Researcher: The target is a WYL domain-containing protein from an Acidobacteriota bacterium, possibly one domain of it. Target sequence: MVDAMELQSACDASLRFAIENKRLVCFLYNSKWRVAEPHDYGVKHGASRLLVYQVRGESSGIVRGWKLLDTAKIDQLAVLEATFRGTRGRPDQHHIHWDELFARVR
The binder is a 75-residue minibinder. Starting sequence: GIDLENITAEELQALQDRVRELRQNLTPENREEYERLSRLLREALVIFAQLRGYEYDYYSSPYAYYGYYGYEEEQ

This is the structural model for those sequences.
Amino acid sequence: MVDAMELQSACDASLRFAIENKRLVCFLYNSKWRVAEPHDYGVKHGASRLLVYQVRGESSGIVRGWKLLDTAKIDQLAVLEATFRGTRGRPDQHHIHWDELFARVR
Amino acid sequence: GIDLENITAEELQALQDRVRELRQNLTPENREEYERLSRLLREALVIFAQLRGYEYDYYSSPYAYYGYYGYEEEQ
């Protein structure tokens, strides 16, 4: 039996803290450095995932934009001193579907 | 040693490469070095990201207003 605790990211505490405090994060993903706003963190399609708005760094696609990441592939996560303004949508707008939502920025 | 306050992209890449090499060939003998360099890499990444500054223009970003739409799923 798999429960929500088994699906939490190794970075769980840092991600919740950054989301709750509207802090930017930096990390490596696919060997590329990223700086991003963490927005939604939870379980989607049986895996721990993070929705970010990437603001700086490298990417195989568009650098500045929304990325849905597998948290198991996030490396060297750090919570930065810099903050962001919060959610980029209205509170009453639909977000992507989550099987379980652990944290969402406001 | 590396001057973390003025770390370059090349220095960050070299540190990243060394940590990856150790991770791929991890042994009991090199585990402490791997852990030390991993912590150093994280510190260097934080400093590098902060030193490079971010021009965060709230009003000029066309992607700022709706996160549901158009995200990339990176494998």

Modeller: Every structure and every outcome we discuss comes from a prediction model; no assay has measured any of it.

Researcher: Where does the binder sit?

Modeller: Mostly on the target's strands and loops. The binder's helix 2 lies near target residues C26, W33, R56 and L80. Its C-terminal tail runs along the target strand W66 to L68, where basic residues such as R34 and K67 are close by. Each mutant carries two replacements, so an outcome belongs to the pair.

Researcher: Take L41K with V46F, both on helix 2. L41 packs against the target's L28 and Q76, and V46 against its L80. Does this pair weaken or strengthen the predicted grip?

Modeller: It weakens it, by a large margin, and the working design stays as it is. Neither new side chain gets a reliable placement. Lysine probably suits L41's place poorly because it brings a charge where an oily side chain sat.

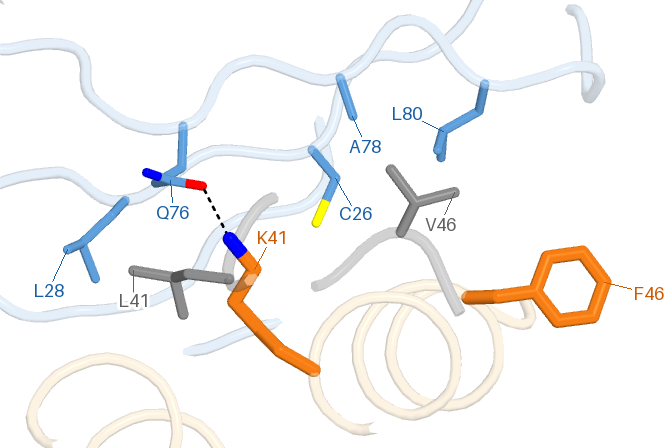
Binder replacements L41K and V46F near target C26, L28, Q76, A78 and L80, with old side chains gray, new ones orange and target residues blue. Here and below, any dashes link polar atoms that lie close in one sampled model; the text goes by what most predictions agree on, which may be fewer bonds.

Researcher: Next, R23K with G67R. R23, on helix 1, forms a salt bridge with the target's D75; G67, in the tail loop, has no steady contact. Verdict?

Modeller: Detrimental, by prediction, so neither is kept. K23 hardly reaches D75, although it keeps the positive charge. R67 gains packing on the target's H94, but the binder's Y56 loses its contacts with target E37, V55 and R88. Those losses may outweigh the one gain.

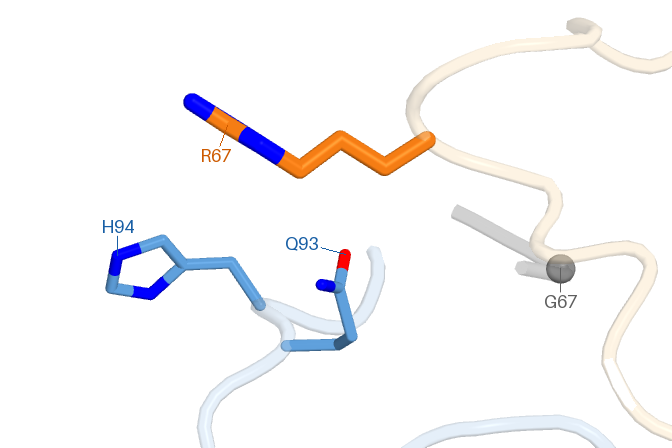
Binder replacement G67R near target Q93 and H94, with the old binder laid onto the new pose.

Researcher: Now Y65R with G67I, both in the tail loop. Y65 only grazes the target's R88, G89 and Q93, and G67 again touches nothing steadily. Is this mutant a stronger predicted binder than the working design, or a weaker one?

Modeller: A weaker one, and it is set aside. Neither new side chain is placed with confidence. The old contacts are too slight to explain the drop; perhaps the loop needs glycine's flexibility, which both isoleucine and the earlier arginine lack.

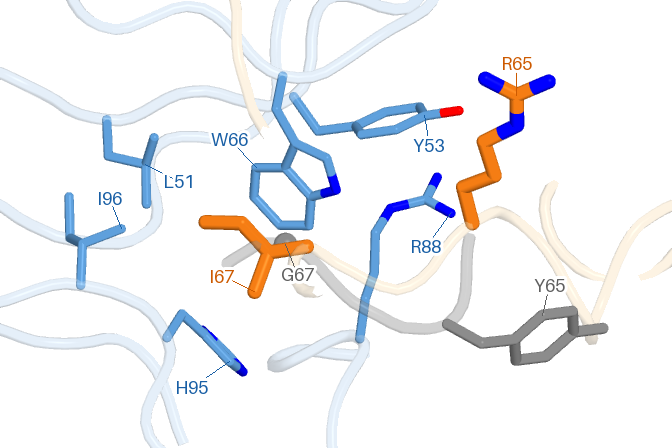
Binder replacements Y65R and G67I near target L51, Y53, W66, R88, H95 and I96.

Researcher: Consider Q16F with A64L. On helix 1, Q16 packs on the target's L28 and S31, and its side chain hydrogen-bonds to the backbone of S31. A64, in the loop, is only marginally near Y53 and R88. Is the pair deleterious to predicted binding?

Modeller: Yes, strongly so, and the working design is unchanged. Neither replacement has a dependable position. A likely factor is that phenylalanine cannot make glutamine's side-chain hydrogen bond, though A64L may share the blame.

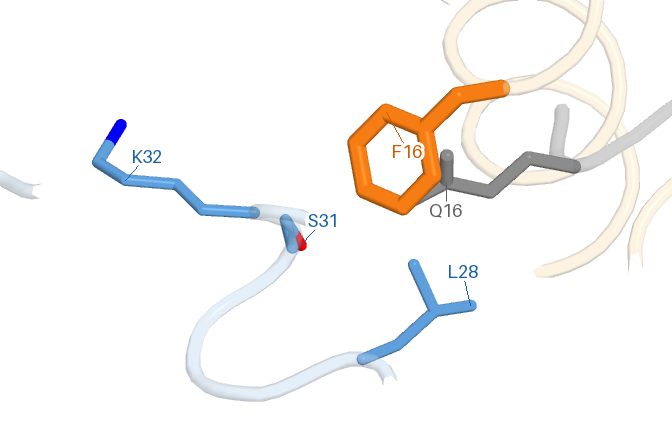
Binder replacement Q16F near target L28, S31 and K32.

Researcher: L45T with G53R, then. L45 packs on the target's C26, F27 and L28 from helix 2; G53, further along that helix, comes only loosely near R56. Does the mutant outperform the working design in the predictions?

Modeller: No, it underperforms badly and is dropped. Neither new residue is placed reliably. Threonine is smaller and more polar than leucine, so it probably covers that nonpolar surface less well.

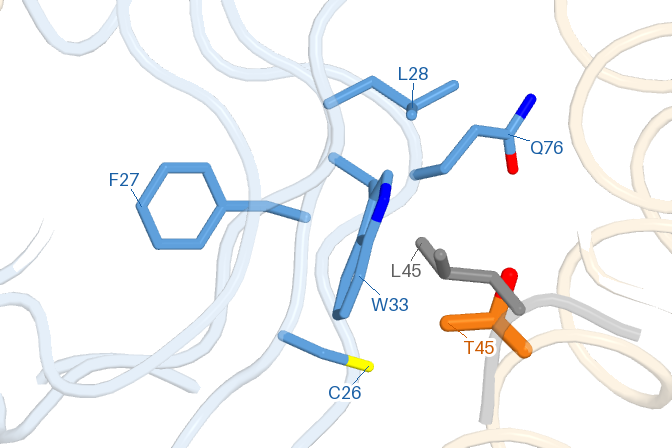
Binder replacement L45T, laid onto the earlier design's pose, near target C26, F27, L28, W33 and Q76.

Researcher: Y58R with E74L is next, both in the loop. Y58 packs on the target's R85. E74 has salt bridges with R34 and K67, a side-chain hydrogen bond to S59, packing on Y29 and L69, and backbone hydrogen bonds with Y29 and L68. Is predicted binding gained or reduced?

Modeller: Neither; it is about the same, and the working design is retained. L74 loses the salt bridges and the S59 bond but keeps both backbone links and the packing, adding K67. R58 makes a backbone hydrogen bond to R85. The kept backbone links may be what cushions the lost charge.

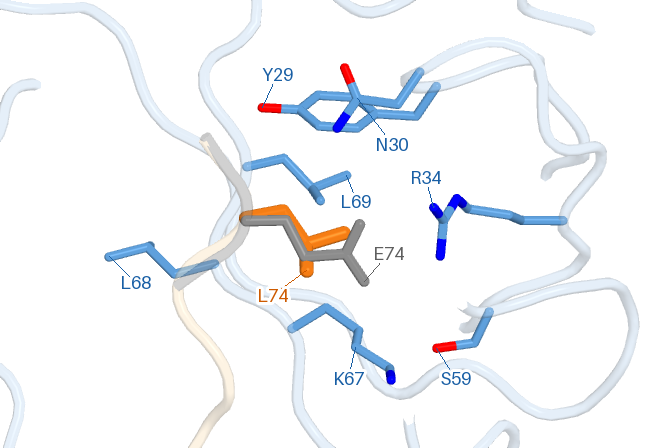
Binder replacement E74L near target Y29, N30, R34, S59, K67, L68 and L69.

Researcher: What about F48Y with S60E? F48 packs on the target's W33 from helix 2, while S60, in the loop, has no steady contact. Does this weaken or strengthen the predicted grip?

Modeller: It strengthens it, by a large margin, so both replacements join the working design. Y48 packs on the target's R56, while E60 still touches nothing steadily. The whole pose shifts: Q16 moves from L28 and S31 to G57, and R23 exchanges its D75 salt bridge for a side-chain hydrogen bond to the backbone of S31. Tyrosine's hydroxyl may suit this more polar setting, but the contacts do not settle how the two share the gain.

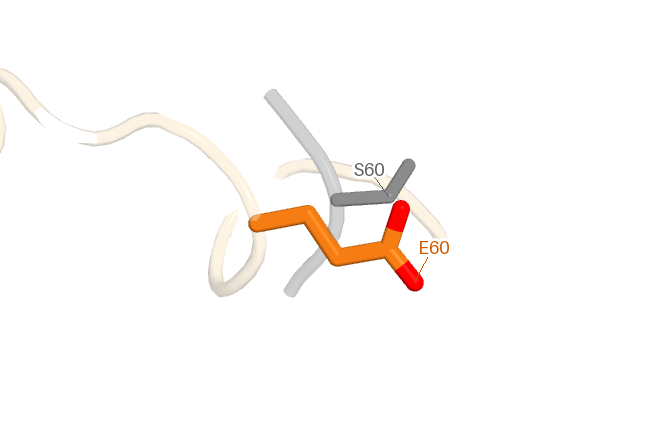
Binder replacement S60E, with no target residue close enough to be drawn.

Researcher: On that new basis, Y63F with E72D. Y63 makes only slight contact with the target's Y53 and W66. E72 pairs backbone to backbone with W66 and L68, and packs on and salt-bridges K67. Verdict?

Modeller: Detrimental, with a large predicted loss; neither is adopted. D72 keeps all those contacts, and F63 still sits loosely near W66. However, Q16 and R23 return to their earlier partners, L28 and S31 for one and D75 for the other. The local contacts do not explain the loss; aspartate's shorter side chain may matter.

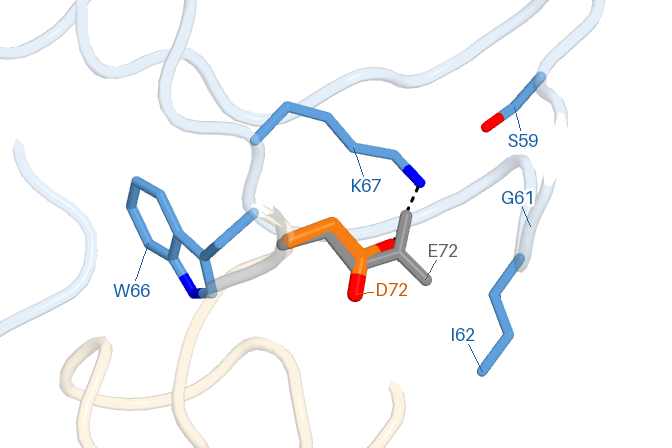
Binder replacement E72D near target S59, G61, I62, W66 and K67.

Researcher: Now V46Y with E74N. V46 packs on the target's C26 and L80. E74 salt-bridges R34 and K67, packs on Y29 and L69, and has backbone links to Y29 and L68. Which is this, a stronger predicted binder than the working design or a weaker one?

Modeller: A weaker one, so the working design stands. Y46 keeps L80 but loses C26. N74 has a side-chain hydrogen bond to Y29 and a backbone one to N30, but no salt bridge and no L68 pairing. Q50 gains contacts with L80 and E81, which do not rescue the mutant. Tyrosine's bulk at 46 is one plausible cause; lost charge at 74 is a less complete one, since E74L lost it too without a clear penalty.

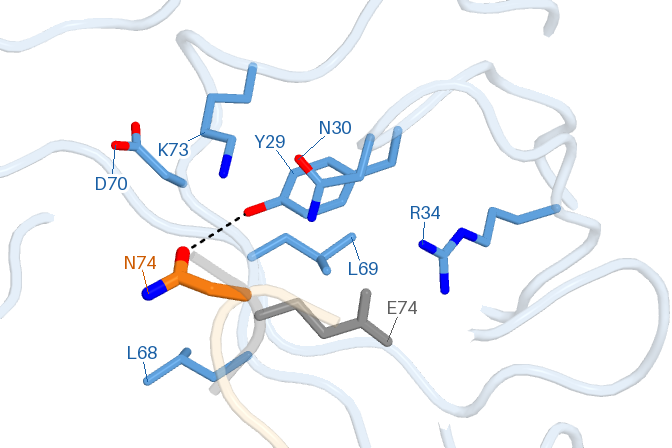
Binder replacement E74N near target Y29, N30, R34, L68, L69, D70 and K73.

Researcher: R42E with Y71F: R42 packs on the target's W33 from helix 2, and Y71, in the tail, packs on L51, W66, L68 and I96. Is the pair deleterious to predicted binding?

Modeller: Yes, severely, and it is not carried forward. Neither side chain is confidently positioned. Glutamate reverses arginine's charge, whereas Y71F removes only a hydroxyl, so R42E looks the more disruptive, though the pair cannot prove it.

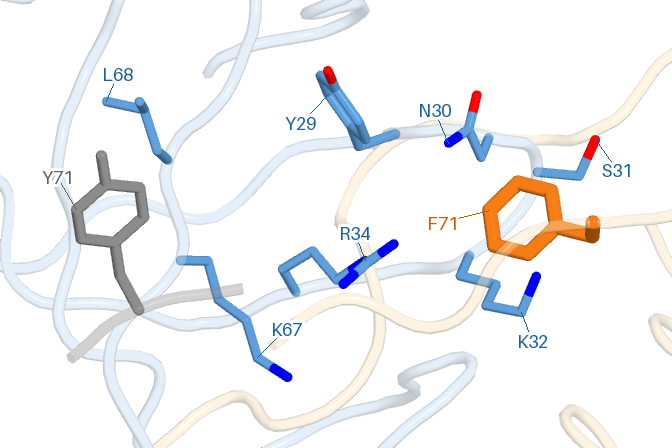
Binder replacement Y71F, laid onto the earlier design's pose, near target Y29, N30, S31, K32, R34, K67 and L68.

Researcher: Y65E with E72H comes next. Y65 has no steady contact in the working design, and E72 still pairs with the target's W66 and L68 and salt-bridges K67. Does this mutant outperform it in the predictions?

Modeller: No, it underperforms by a wide margin and is rejected. H72 keeps the backbone pairing but loses both packing and salt bridge at K67, and E65 finds no steady partner. Histidine cannot supply the negative charge that lysine attracts, which probably contributes.

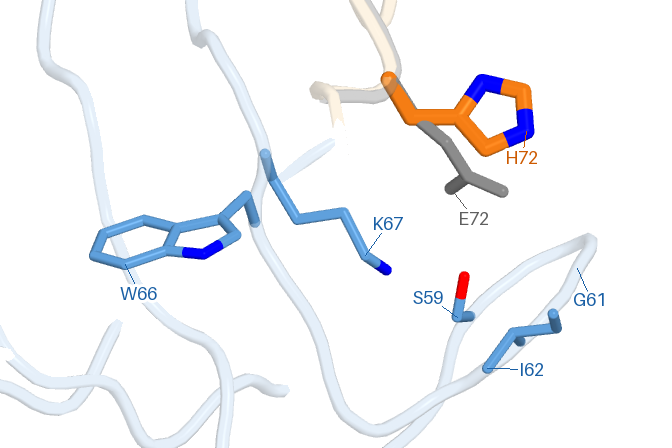
Binder replacement E72H near target S59, G61, I62, W66 and K67.

Researcher: Back on helix 2, L41W with V46R. L41 now packs on the target's W33 and E58, and V46 on C26 and L80. Is predicted binding gained or reduced?

Modeller: Reduced, greatly, so L41 and V46 remain. Neither newcomer has a trustworthy pose. Arginine's charge is probably a poor match for nonpolar L80, and tryptophan is much bulkier than leucine.

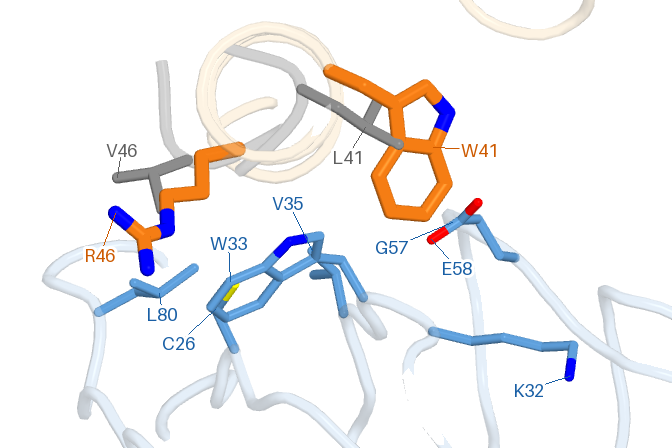
Binder replacements L41W and V46R, laid onto the earlier design's pose, near target C26, K32, W33, V35, G57, E58 and L80.

Researcher: The same helix position again: V46I with D57S. V46 packs on the target's C26 and L80, and D57, in the loop, has no steady contact. Does the pair weaken or strengthen the predicted grip?

Modeller: It strengthens it, plainly, and both replacements enter the working design. I46 keeps C26 and L80, and S57 comes only faintly near R64 and R88. Y56 gains packing on R56, while Y54 loses L24 and V55. Isoleucine's slightly larger nonpolar side chain may fit better, but D57S could also contribute.

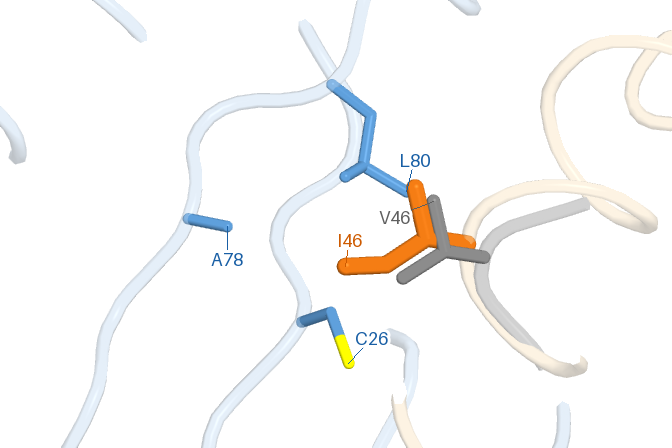
Binder replacement V46I near target C26, A78 and L80.

Researcher: From there, L41F with Y48F. L41 packs on the target's W33 and E58, and Y48 is loosely near R56. Verdict?

Modeller: Detrimental, by prediction, and neither is kept. F41 holds the same two contacts and F48 packs on R56. Y54 gains a hydrogen bond to E37 and packing on F84, but L12 loses R56, Q16 loses G57 and Y56 loses V55. These scattered losses may cost more than the gains return.

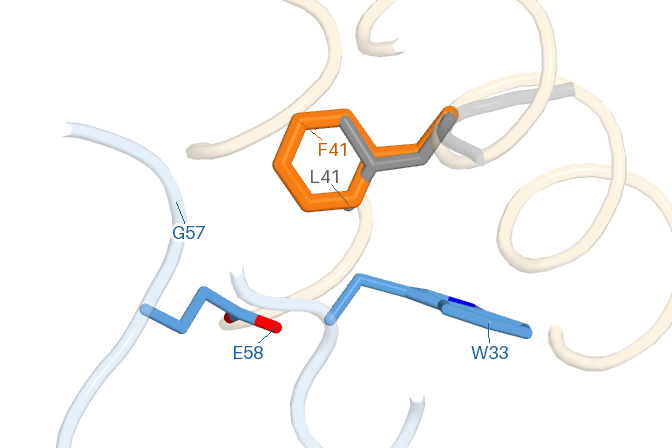
Binder replacement L41F near target W33, G57 and E58.

Researcher: Y48F again, now with E72R. Y48 is as before. E72 pairs with the target's W66 and L68, salt-bridges K67, and has a side-chain hydrogen bond to the backbone of I62. Is this a stronger predicted binder than the working design, or a weaker one?

Modeller: A much weaker one, so it is discarded. F48 packs on W33, but R72 keeps only the L68 pairing. Arginine and K67 are both positive, so repulsion probably replaces attraction there. E74 gains packing on R34 and K67, without making up the loss.

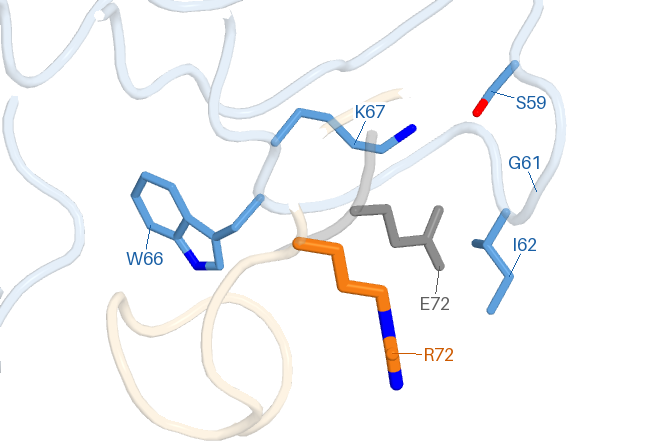
Binder replacement E72R near target S59, G61, I62, W66 and K67.

Researcher: And L41F with R42Y? L41 still packs on the target's W33 and E58; R42 packs on W33 and has a side-chain hydrogen bond to the backbone of Q76. Is the pair deleterious to predicted binding?

Modeller: Yes, heavily, and the working design is untouched. Neither side chain is placed with confidence. F41 did have a clear position alongside Y48F, so suspicion falls on R42Y, which removes arginine's positive charge; no mutant tests it alone.

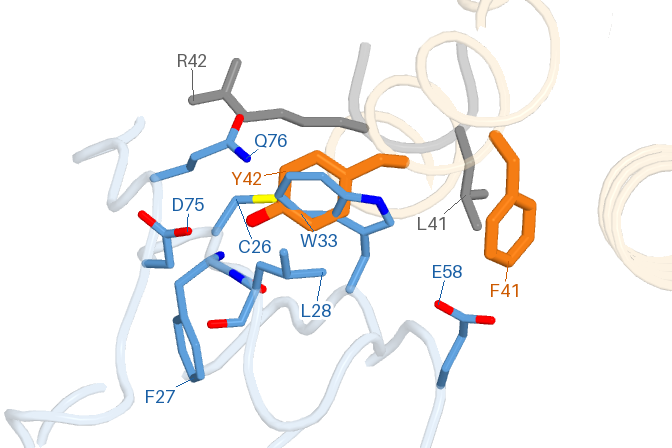
Binder replacements R42Y and L41F, laid onto the earlier design's pose, near target C26, F27, L28, W33, E58, D75 and Q76.

Researcher: Which design ends up best?

Modeller: The one carrying F48Y, S60E, V46I and D57S, predicted to be far better than the start. Final sequence: GIDLENITAEELQALQDRVRELRQNLTPENREEYERLSRLLREALIIYAQLRGYEYSYYESPYAYYGYYGYEEEQ

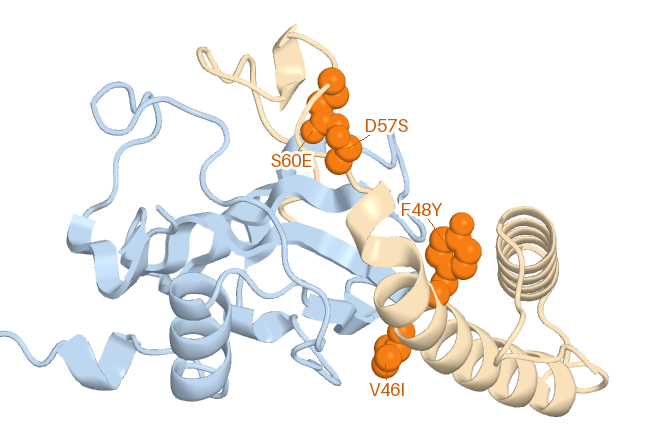
The whole final complex, target pale blue and binder pale orange, with the side chains that differ from the start as orange spheres.

Researcher: What does this target want from a binder?

Modeller: The predictions favor an oily face on helix 2: leucine at 41 and 45, against the target's W33, and isoleucine at 46, against C26 and L80. Charge or extra bulk at 41 and 46 appears only in losing pairs. Arginine at 42 looks worth keeping, since glutamate and tyrosine both accompany large losses. Tyrosine at 48 arrives with a large gain, and both pairs that revert it to phenylalanine lose.

In the tail, the favored side chain at 72 is glutamate, facing K67 while the backbone pairs with W66 and L68. Aspartate, histidine and arginine there all come with large losses. Acids at 73 and 74 also meet basic target residues, though 74 tolerates leucine in one pair. On helix 1, glutamine at 16 offers a polar side chain to G57. Glycine at 67 seems best left alone.

What to avoid, then, is charge against the oily patch, positive charge beside K67, and oversized side chains at 46. Because replacements came in pairs, these remain leanings rather than rules, and whether any of these designs really binds is unknown.